# Mutating a nanobody against riboflavin kinase

The target was riboflavin kinase from Candidatus Thermoplasmatota.

Target sequence: MILEGVVVSGLGRGGHFLSIPHYRRLLSEITGFEPYPGTLNVLVGRDRALSAVLRGLRIPEAVVDGRTYGGAWLAPVEIVGNPEIPAWAILPDRSAHPDQLEIISDRNLRRALGLRDGDRILLRVKSI

Starting nanobody, numbered sequentially rather than by an antibody scheme: EVQLVESGGGLVQAGGSLRLSCVASGIDISKIAMAWYRQPPGNERDWVATIAKTTELYADSVKGRFTVSRDNAKNTLYLQMNSLEPEDTATYYCWDVQNTIWGQGTLVTVSS

The predicted pose of the binder on its target:
């Protein structure tokens, strides 16, 4: 499955779940890399965002120090043209923007790819 | 090259148990995340369970009935399936999460 998306700002909220030790540890174990503490937010549309991750992996909600943190769906993606850069798409259960995917990597993807808001990106979903 | 080979599928009556195996070669499964998926007849592939370094995760539909585990000495992933229901009928696949590599699948049929 190939997604075309538009890079958007995360309104300064990119990587919030990555600041939570529980999620950061699980994501590191699942992806095999240490996530850069920021996401590339990509507008793809609600139906396409759901289709991209619906058959992916699940991190269920968790209670950490008495607080409940929502779960997320995850899918491995290839950045078309840059297959060497590891990337995963995330759709949090309680996302304020269910038409966007949050892309994580071991590096700052905006800087590595020279991306700005409004730029297009192609992602290949590697899960079924 | 990484290869995954599932086995242990078969026909079982409702309420029964099966243990599936996934033998890996070309990678050390003790160091990566591994998963089980299933594809019911005529349906899409659904996530079942994930085993990571410190955590095991389960789909709600199998929680309490299925257990994912591994034997590092045999480089083998297991899925213990108890209290099987007809709705568990599917082809079961193991998946190397980080390399995105699938096994060939093993068929489980649960009869009423």
């Amino acid at each position: 499955m190939i997604l075309e998306g538009v890079v958007v700002s995360g309104l300064g909220r990119g990587g919030h779940f990555l600041s939570i030790p529980h999620y950061r540890r699980l994501l590191s174990e699942i992806t095999g890399f240490e996530p850069y503490p920021g996401t590339l937010n990509v507008l793809v549309g609600r139906d396409r965002a759901l289709s991209a991750v619906l058959r992916g992996l699940r991190i269920p909600e968790a209670v950490v120090d008495g607080r409940t943190y929502g779960g997320a769906w995850l899918a491995p993606v290839e950045i078309v043209g840059n297959p060497e850069i590891p990337a995963w798409a995330i759709l949090p259960d309680r996302s304020a923007h269910p038409d966007q995917l949050e892309i994580i990597s071991d590096r700052n993807l905006r800087r590595a790819l020279g991306l700005r808001d409004g730029d297009r990106i192609l992602l290949r979903v590697k899960s079924i | 090259e990484v290869q995954l080979v599932e086995s242990g599928g078969g026909l079982v009556q409702a309420g029964g148990s099966l243990r599936l195996s996934c033998v890996a070669s070309g990678i050390d499964i003790s160091k990566i995340a591994m998963a089980w998926y299933r594809q019911p007849p005529g349906n899409e592939r659904d996530w079942v369970a994930t085993i990571a370094k410190t955590t095991e995760l389960y789909a709600d539909s199998v929680k309490g009935r299925f257990t994912v585990s591994r034997d590092n000495a045999k480089n083998t992933l297991y899925l213990q399936m108890n209290s099987l229901e007809p709705e568990d009928t599917a082809t079961y696949y193991c998946w190397d999460v980080q390399n995105t590599i699938w096994g060939q699948g093993t068929l489980v049929t649960v009869s009423s």

All structures and changes in binding described here were computed, not measured.

## Round 1: L57->P

The mutation L57->P, in the binder's CDR2, made predicted binding far weaker than in the starting design, which remained the baseline. The leucine had rested against target P60, and the variant could not be placed reliably. Proline restricts the backbone and lacks an amide hydrogen, so it may have distorted this segment.

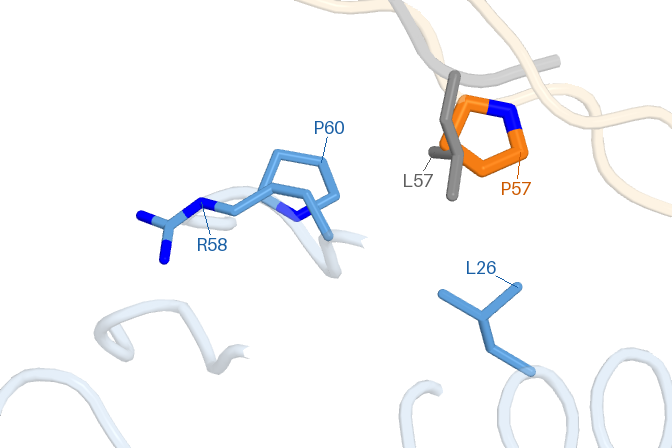
L57->P near target L26, R58 and P60, with the old side chain gray, the new one orange and target residues blue. Only one of the repeated predictions is pictured each time, with dashes for its possible hydrogen bonds; the text counts only contacts that most of the models share.

## Round 2: L57->Y and V97->N

Pairing L57->Y in CDR2 with V97->N in CDR3 gave a design far inferior by the score. Binder L57 had touched target P60, while binder V97 had lain against target L57 and W88. No dependable pose emerged. A polar asparagine plausibly suited that hydrophobic patch poorly, but either mutation could have been responsible.

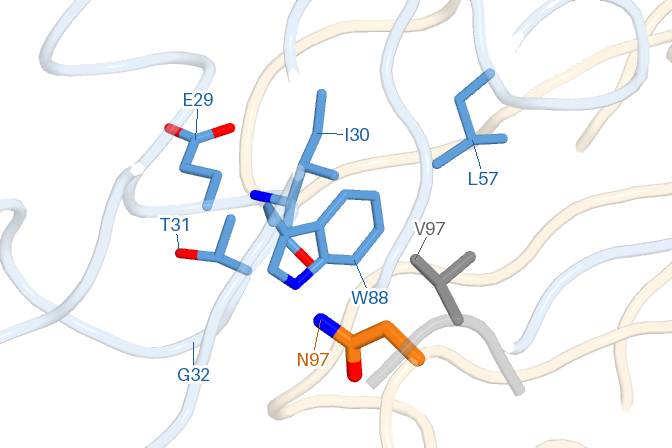
V97->N, overlaid on the baseline pose, near target I30, L57 and W88.

## Round 3: A52->H

Predicted binding was much weaker with A52->H in CDR2. The alanine's methyl group had sat against E29 on a target helix. An imidazole ring may have been too bulky there, although the variant's placement was too uncertain to show this.

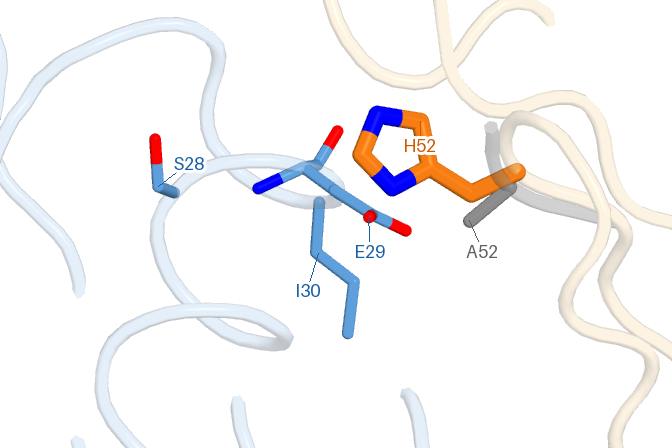
A52->H, overlaid on the baseline pose, beside target S28, E29 and I30.

## Round 4: T54->I

The CDR2 mutation T54->I was inferior by the score. Threonine had hydrogen-bonded to target R25 and E29, with a further bond from its backbone to E29, whereas isoleucine only grazed E29. Binder T55 gained a hydrogen bond to target E29 and binder R45 reached target I128, but these apparently did not repay the lost polar contacts.

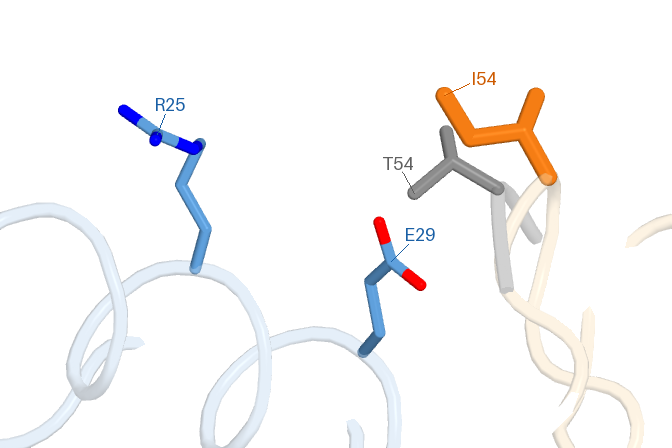
T54->I with target R25 and E29.

## Round 5: L57->W

With L57->W in the binder's CDR2, predicted binding weakened. Tryptophan kept leucine's contact with target P60 and added target L26 and I30, while binder T54 stopped packing against target E29. The large ring may have disturbed the loop's seating, so covering more hydrophobic surface was not enough.

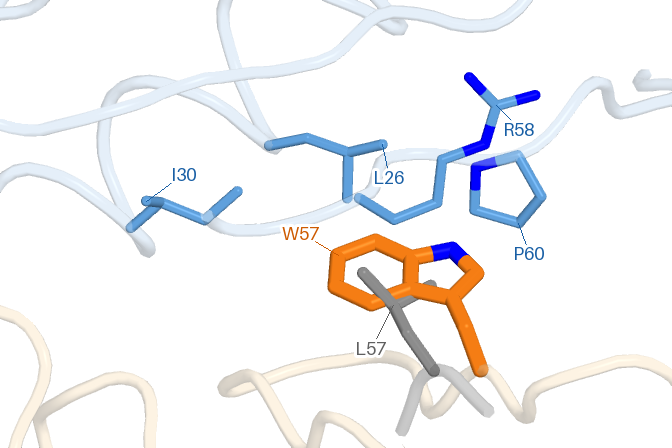
L57->W among target L26, I30, R58 and P60.

## Round 6: A52->G

A52->G in CDR2 was superior by the score and became the baseline. Glycine largely gave up alanine's contact with target E29, and binder T54 also lost its packing there. In exchange, binder T55 settled against E29 and hydrogen-bonded to it through both backbone and side chain. Glycine's conformational freedom probably let the loop rearrange around the glutamate.

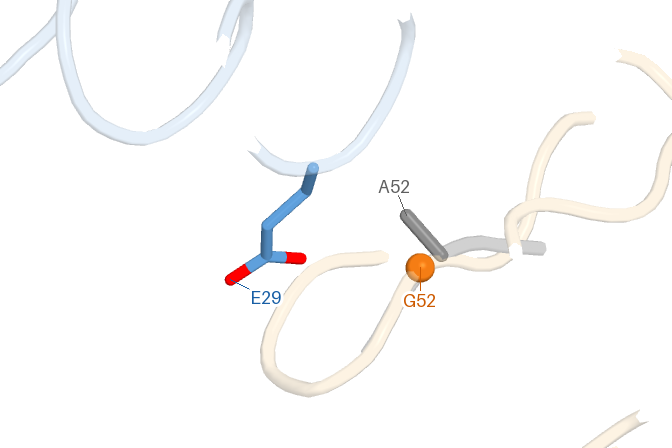
A52->G beside target E29.

## Round 7: V97->I

Predicted binding was weaker after V97->I in CDR3. Isoleucine touched target L57 and W88 just as valine had, but binder A33 lost contact with target I30. The extra carbon may have held the neighbouring surfaces slightly apart.

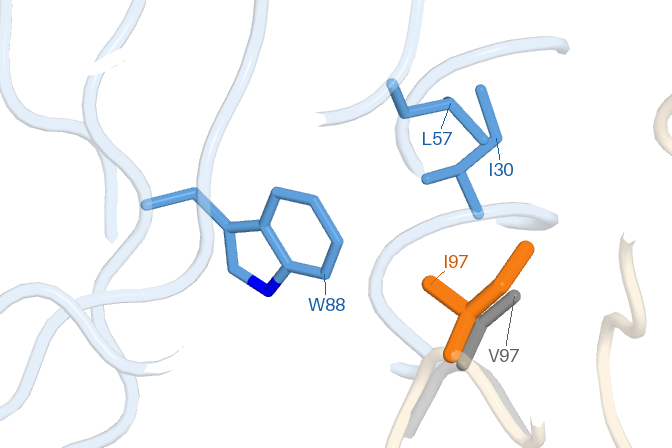
V97->I with target I30, L57 and W88.

## Round 8: G52->P

G52->P in CDR2 left predicted binding about the same, and the baseline kept glycine. Proline pressed against target E29 and I30, where glycine had only brushed E29. However, binder K53 and T54 lost their hydrogen bonds to E29, suggesting that added packing and lost bonding roughly cancelled.

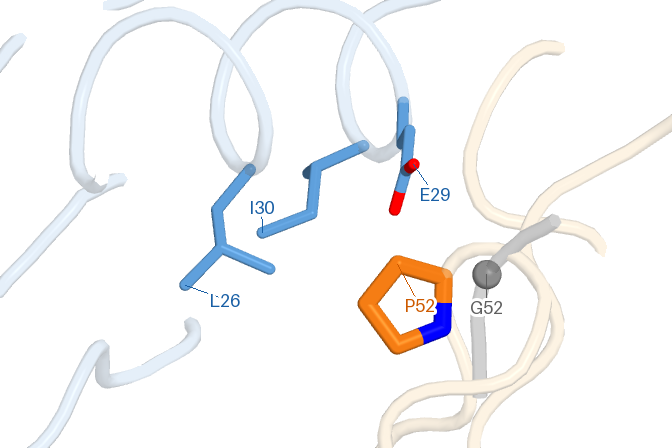
G52->P near target L26, E29 and I30.

## Round 9: T55->I

Predicted binding grew stronger with T55->I in CDR2, which was carried forward. Like threonine, isoleucine lay against target L26 and E29 and bonded to E29 through its backbone. The hydroxyl's hydrogen bond to E29 disappeared, but a larger nonpolar side chain probably made a better partner for target L26.

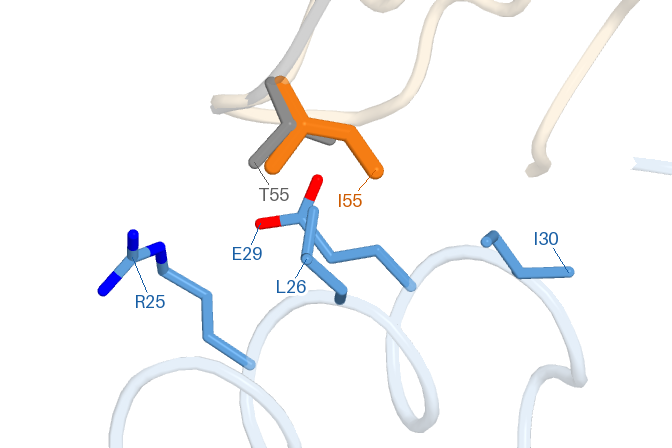
T55->I with target R25, L26, E29 and I30.

## Round 10: I55->E

At the same position, I55->E was far inferior by the score. Glutamate retained isoleucine's contacts and added packing and a salt bridge with target R25, so the contacts alone did not explain the result. One possible cost was partly burying a negative charge beside hydrophobic L26 and acidic E29 of the target.

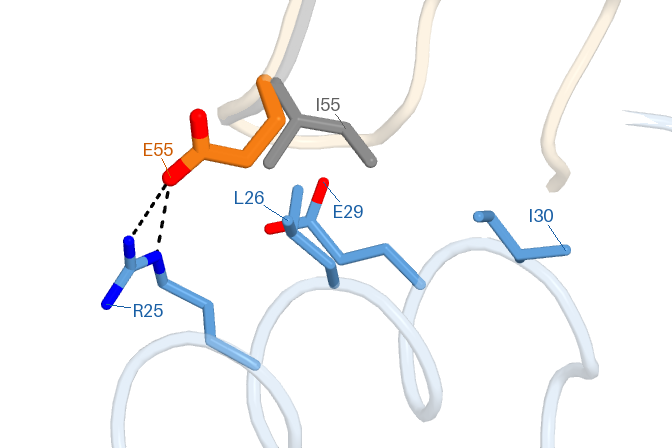
I55->E with target R25, L26, E29 and I30.

## Round 11: G52->H and T54->D

Together, the CDR2 mutations G52->H and T54->D made predicted binding far weaker. Glycine had skimmed target E29 and threonine had hydrogen-bonded to it, but the variant had no trustworthy pose. Histidine alone had already fared badly in round 3, and aspartate may have added repulsion from E29.

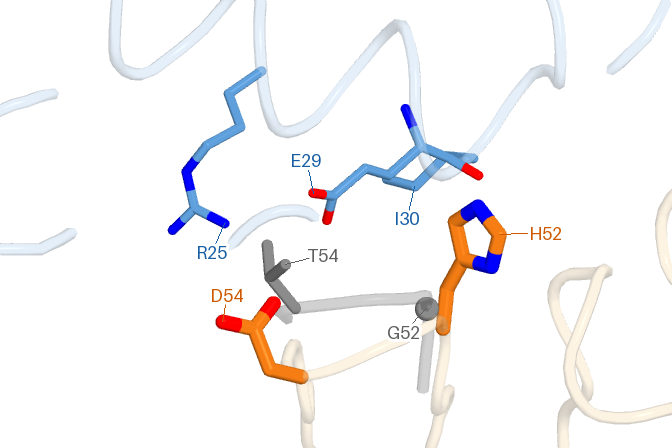
G52->H and T54->D near target R25, E29 and I30.

## Round 12: Q98->H and T100->Q

The CDR3 pair Q98->H and T100->Q proved superior by the score, and both entered the baseline. Histidine preserved glutamine's hydrogen bonds to the backbone of target E29 and I30 and its packing against T31 and G32, and added a bond to the G32 backbone. Binder Q100 kept threonine's contacts with target P76 and K126 and gained a hydrogen bond to K126. Binder A33 lost its packing against target I30. The new bonds plausibly outweighed that loss, though neither mutation was tested alone.

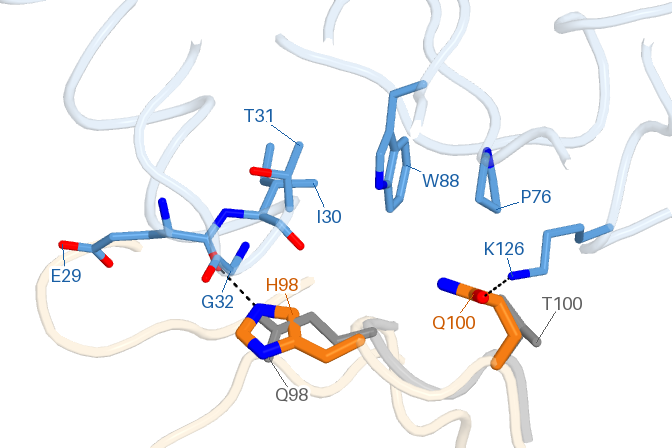
Q98->H and T100->Q with target E29, I30, T31, G32, P76 and K126.

## Round 13: A33->M and Y58->G

Combining A33->M in CDR1 with Y58->G in CDR2 weakened predicted binding greatly. Methionine packed against target E29 and I30, which alanine had scarcely reached, while glycine lost tyrosine's light touch on target P60. Elsewhere, binder Y37 lost its hydrogen bond to the target G56 backbone, binder L57 left target L26, and binder W95 left target L57. Either mutation might have caused this wider loosening.

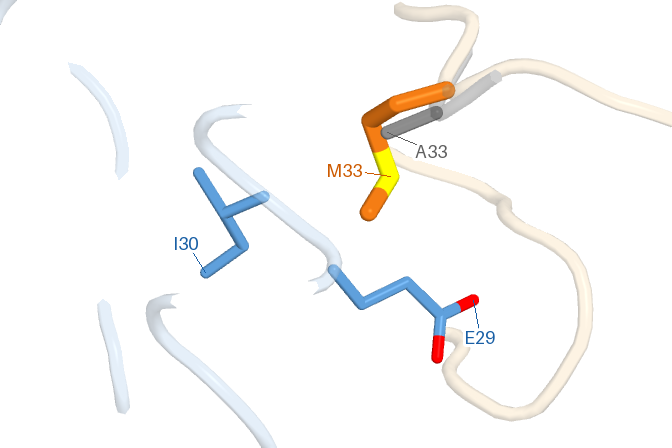
A33->M beside target E29 and I30.

## Round 14: T54->L and V97->E

The design with T54->L in CDR2 and V97->E in CDR3 was far inferior by the score. Threonine had bonded to target E29, and valine had nestled against target I30 and W88. The new contacts could not be assigned reliably. Losing a hydroxyl and putting a charge on a hydrophobic patch were both plausible costs.

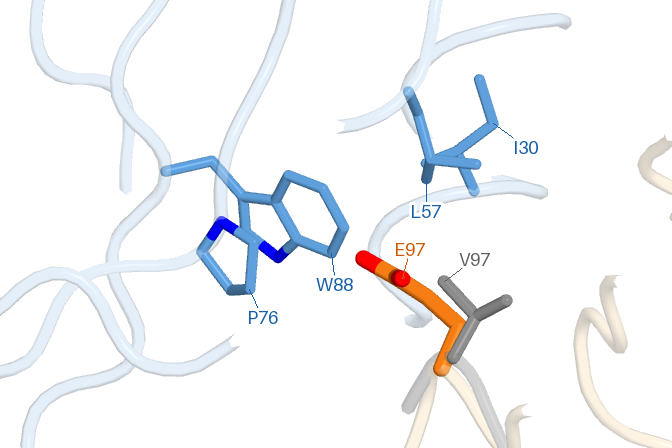
V97->E, overlaid on the baseline pose, near target I30, L57, P76 and W88.

## Round 15: A33->K

A33->K in CDR1 gave much weaker predicted binding. Alanine had made only glancing contact with target E29 and I30. Although lysine might seem a natural partner for that glutamate, no convincing pose was found, perhaps because the space was too tight for a long, charged side chain.

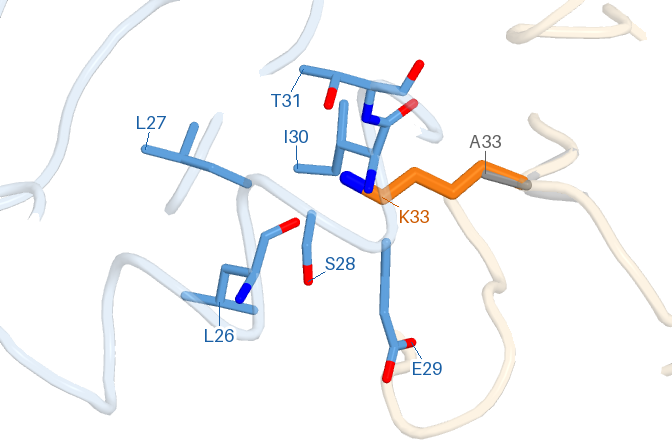
A33->K, overlaid on the baseline pose, alongside target L26 through T31.

## Round 16: K53->R

By the score, K53->R in CDR2 was about level with the baseline, so lysine stayed. Both residues hydrogen-bonded to target E29 through their backbone, which probably explained why exchanging one basic side chain for another mattered little.

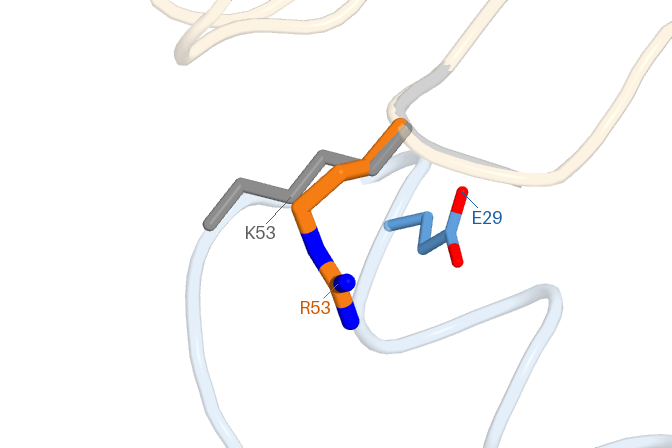
K53->R beside target E29.

## Round 17: V97->P

Predicted binding became far weaker with V97->P in CDR3. Proline kept valine's contact with target W88 but lost target I30. Binder H98 also lost its hydrogen bonds to the backbone of target E29 and G32, and binder Q100 its bond to target K126. The constrained ring probably reshaped the loop that presented those residues.

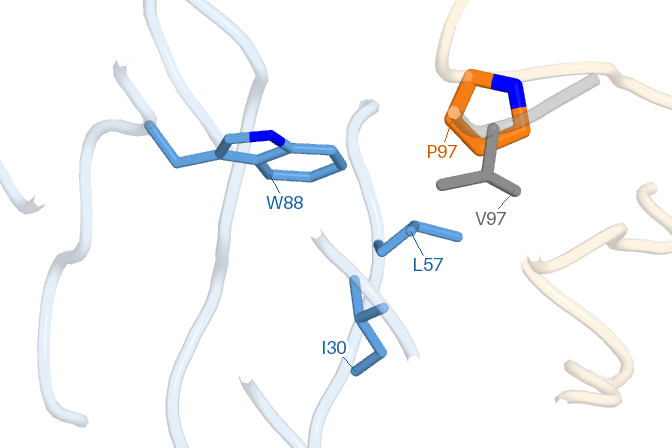
V97->P with target I30, L57 and W88.

## Round 18: G52->Y and I55->Q

G52->Y with I55->Q, both in CDR2, was far inferior by the score. Glycine had lain just within reach of target E29, and isoleucine had covered target L26 and E29. The variant's pose was uncertain. Crowding at position 52 and added polarity at 55 would both fit earlier rounds, but their effects could not be separated.

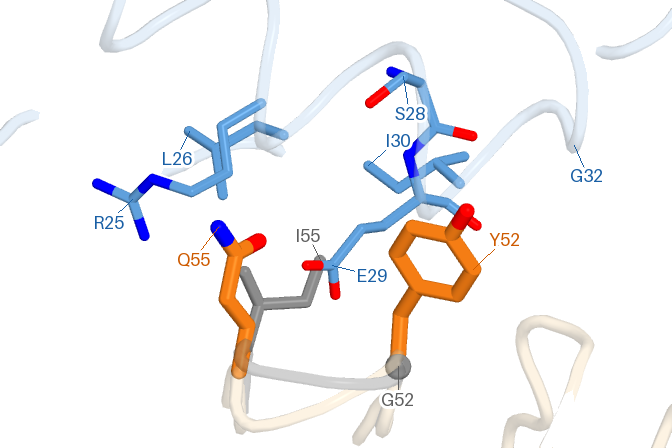
G52->Y and I55->Q, overlaid on the baseline pose, near target R25, L26, E29 and I30.

## Round 19: A35->R and T54->I

With A35->R in CDR1 and T54->I in CDR2, predicted binding was much weaker. Alanine had lightly touched target L57, whereas arginine hydrogen-bonded to the target I30 backbone. Isoleucine kept threonine's backbone bond to target E29, lost the side-chain bond, and leaned on target R25 and L26.

The binder shifted, bringing its A33, W47 and I55 against target E29, I128 and I30, respectively. Binder Y37 lost its bond to target G56, while binder E44 and D46 lost their packing and salt bridge with target R55. Accommodating arginine may have displaced these framework contacts, though T54->I had also been unfavorable alone.

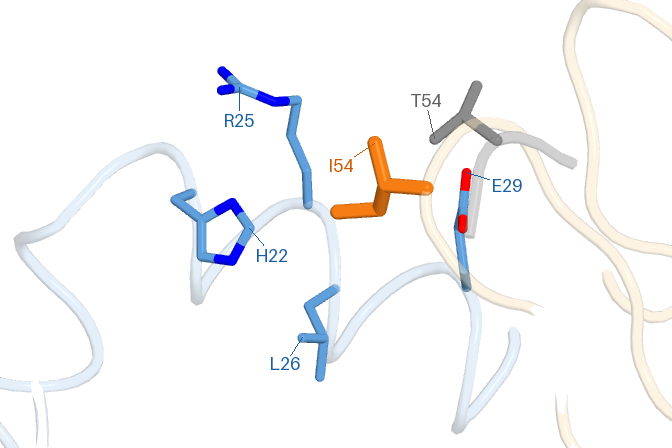
T54->I with target H22, R25, L26 and E29.

## The final design and what the target favored

The best design was the baseline from round 12, carrying A52->G, T55->I, Q98->H and T100->Q. Its predicted binding was far stronger than that of the start, and its interface was modelled with confidence.

Final sequence: EVQLVESGGGLVQAGGSLRLSCVASGIDISKIAMAWYRQPPGNERDWVATIGKTIELYADSVKGRFTVSRDNAKNTLYLQMNSLEPEDTATYYCWDVHNQIWGQGTLVTVSS

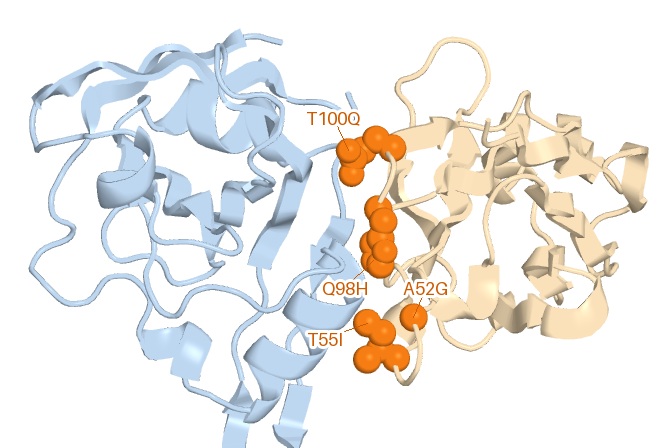
The final complex, with the target pale blue, the binder pale orange and side chains that differ from the start as orange spheres.

The predictions favored a CDR2 that gripped target E29 through the backbone of binder positions 53 to 55. Glycine or proline suited position 52, threonine supplied a side-chain hydrogen bond at 54, and nonpolar isoleucine at 55 covered target L26. Binder position 53 accepted lysine or arginine, while 57 did best with leucine against target L26 and P60.

In CDR3, they favored a compact valine at 97 against target I30 and W88, and the polar pair H98 and Q100, bonding to the target backbone around I30 and to target K126. The rest of the interface was never varied: binder Y37, W47 and W95 gathered around target L57, and binder E44 and D46 met target R55.

The predictions argued against aromatic rings at binder position 52, long side chains at 33, loss of the hydroxyl at 54, negative charge at 55, and proline or extra bulk at 57 and 97. Added contacts were a poor guide when they came at the expense of existing ones or placed a charge in unsuitable surroundings.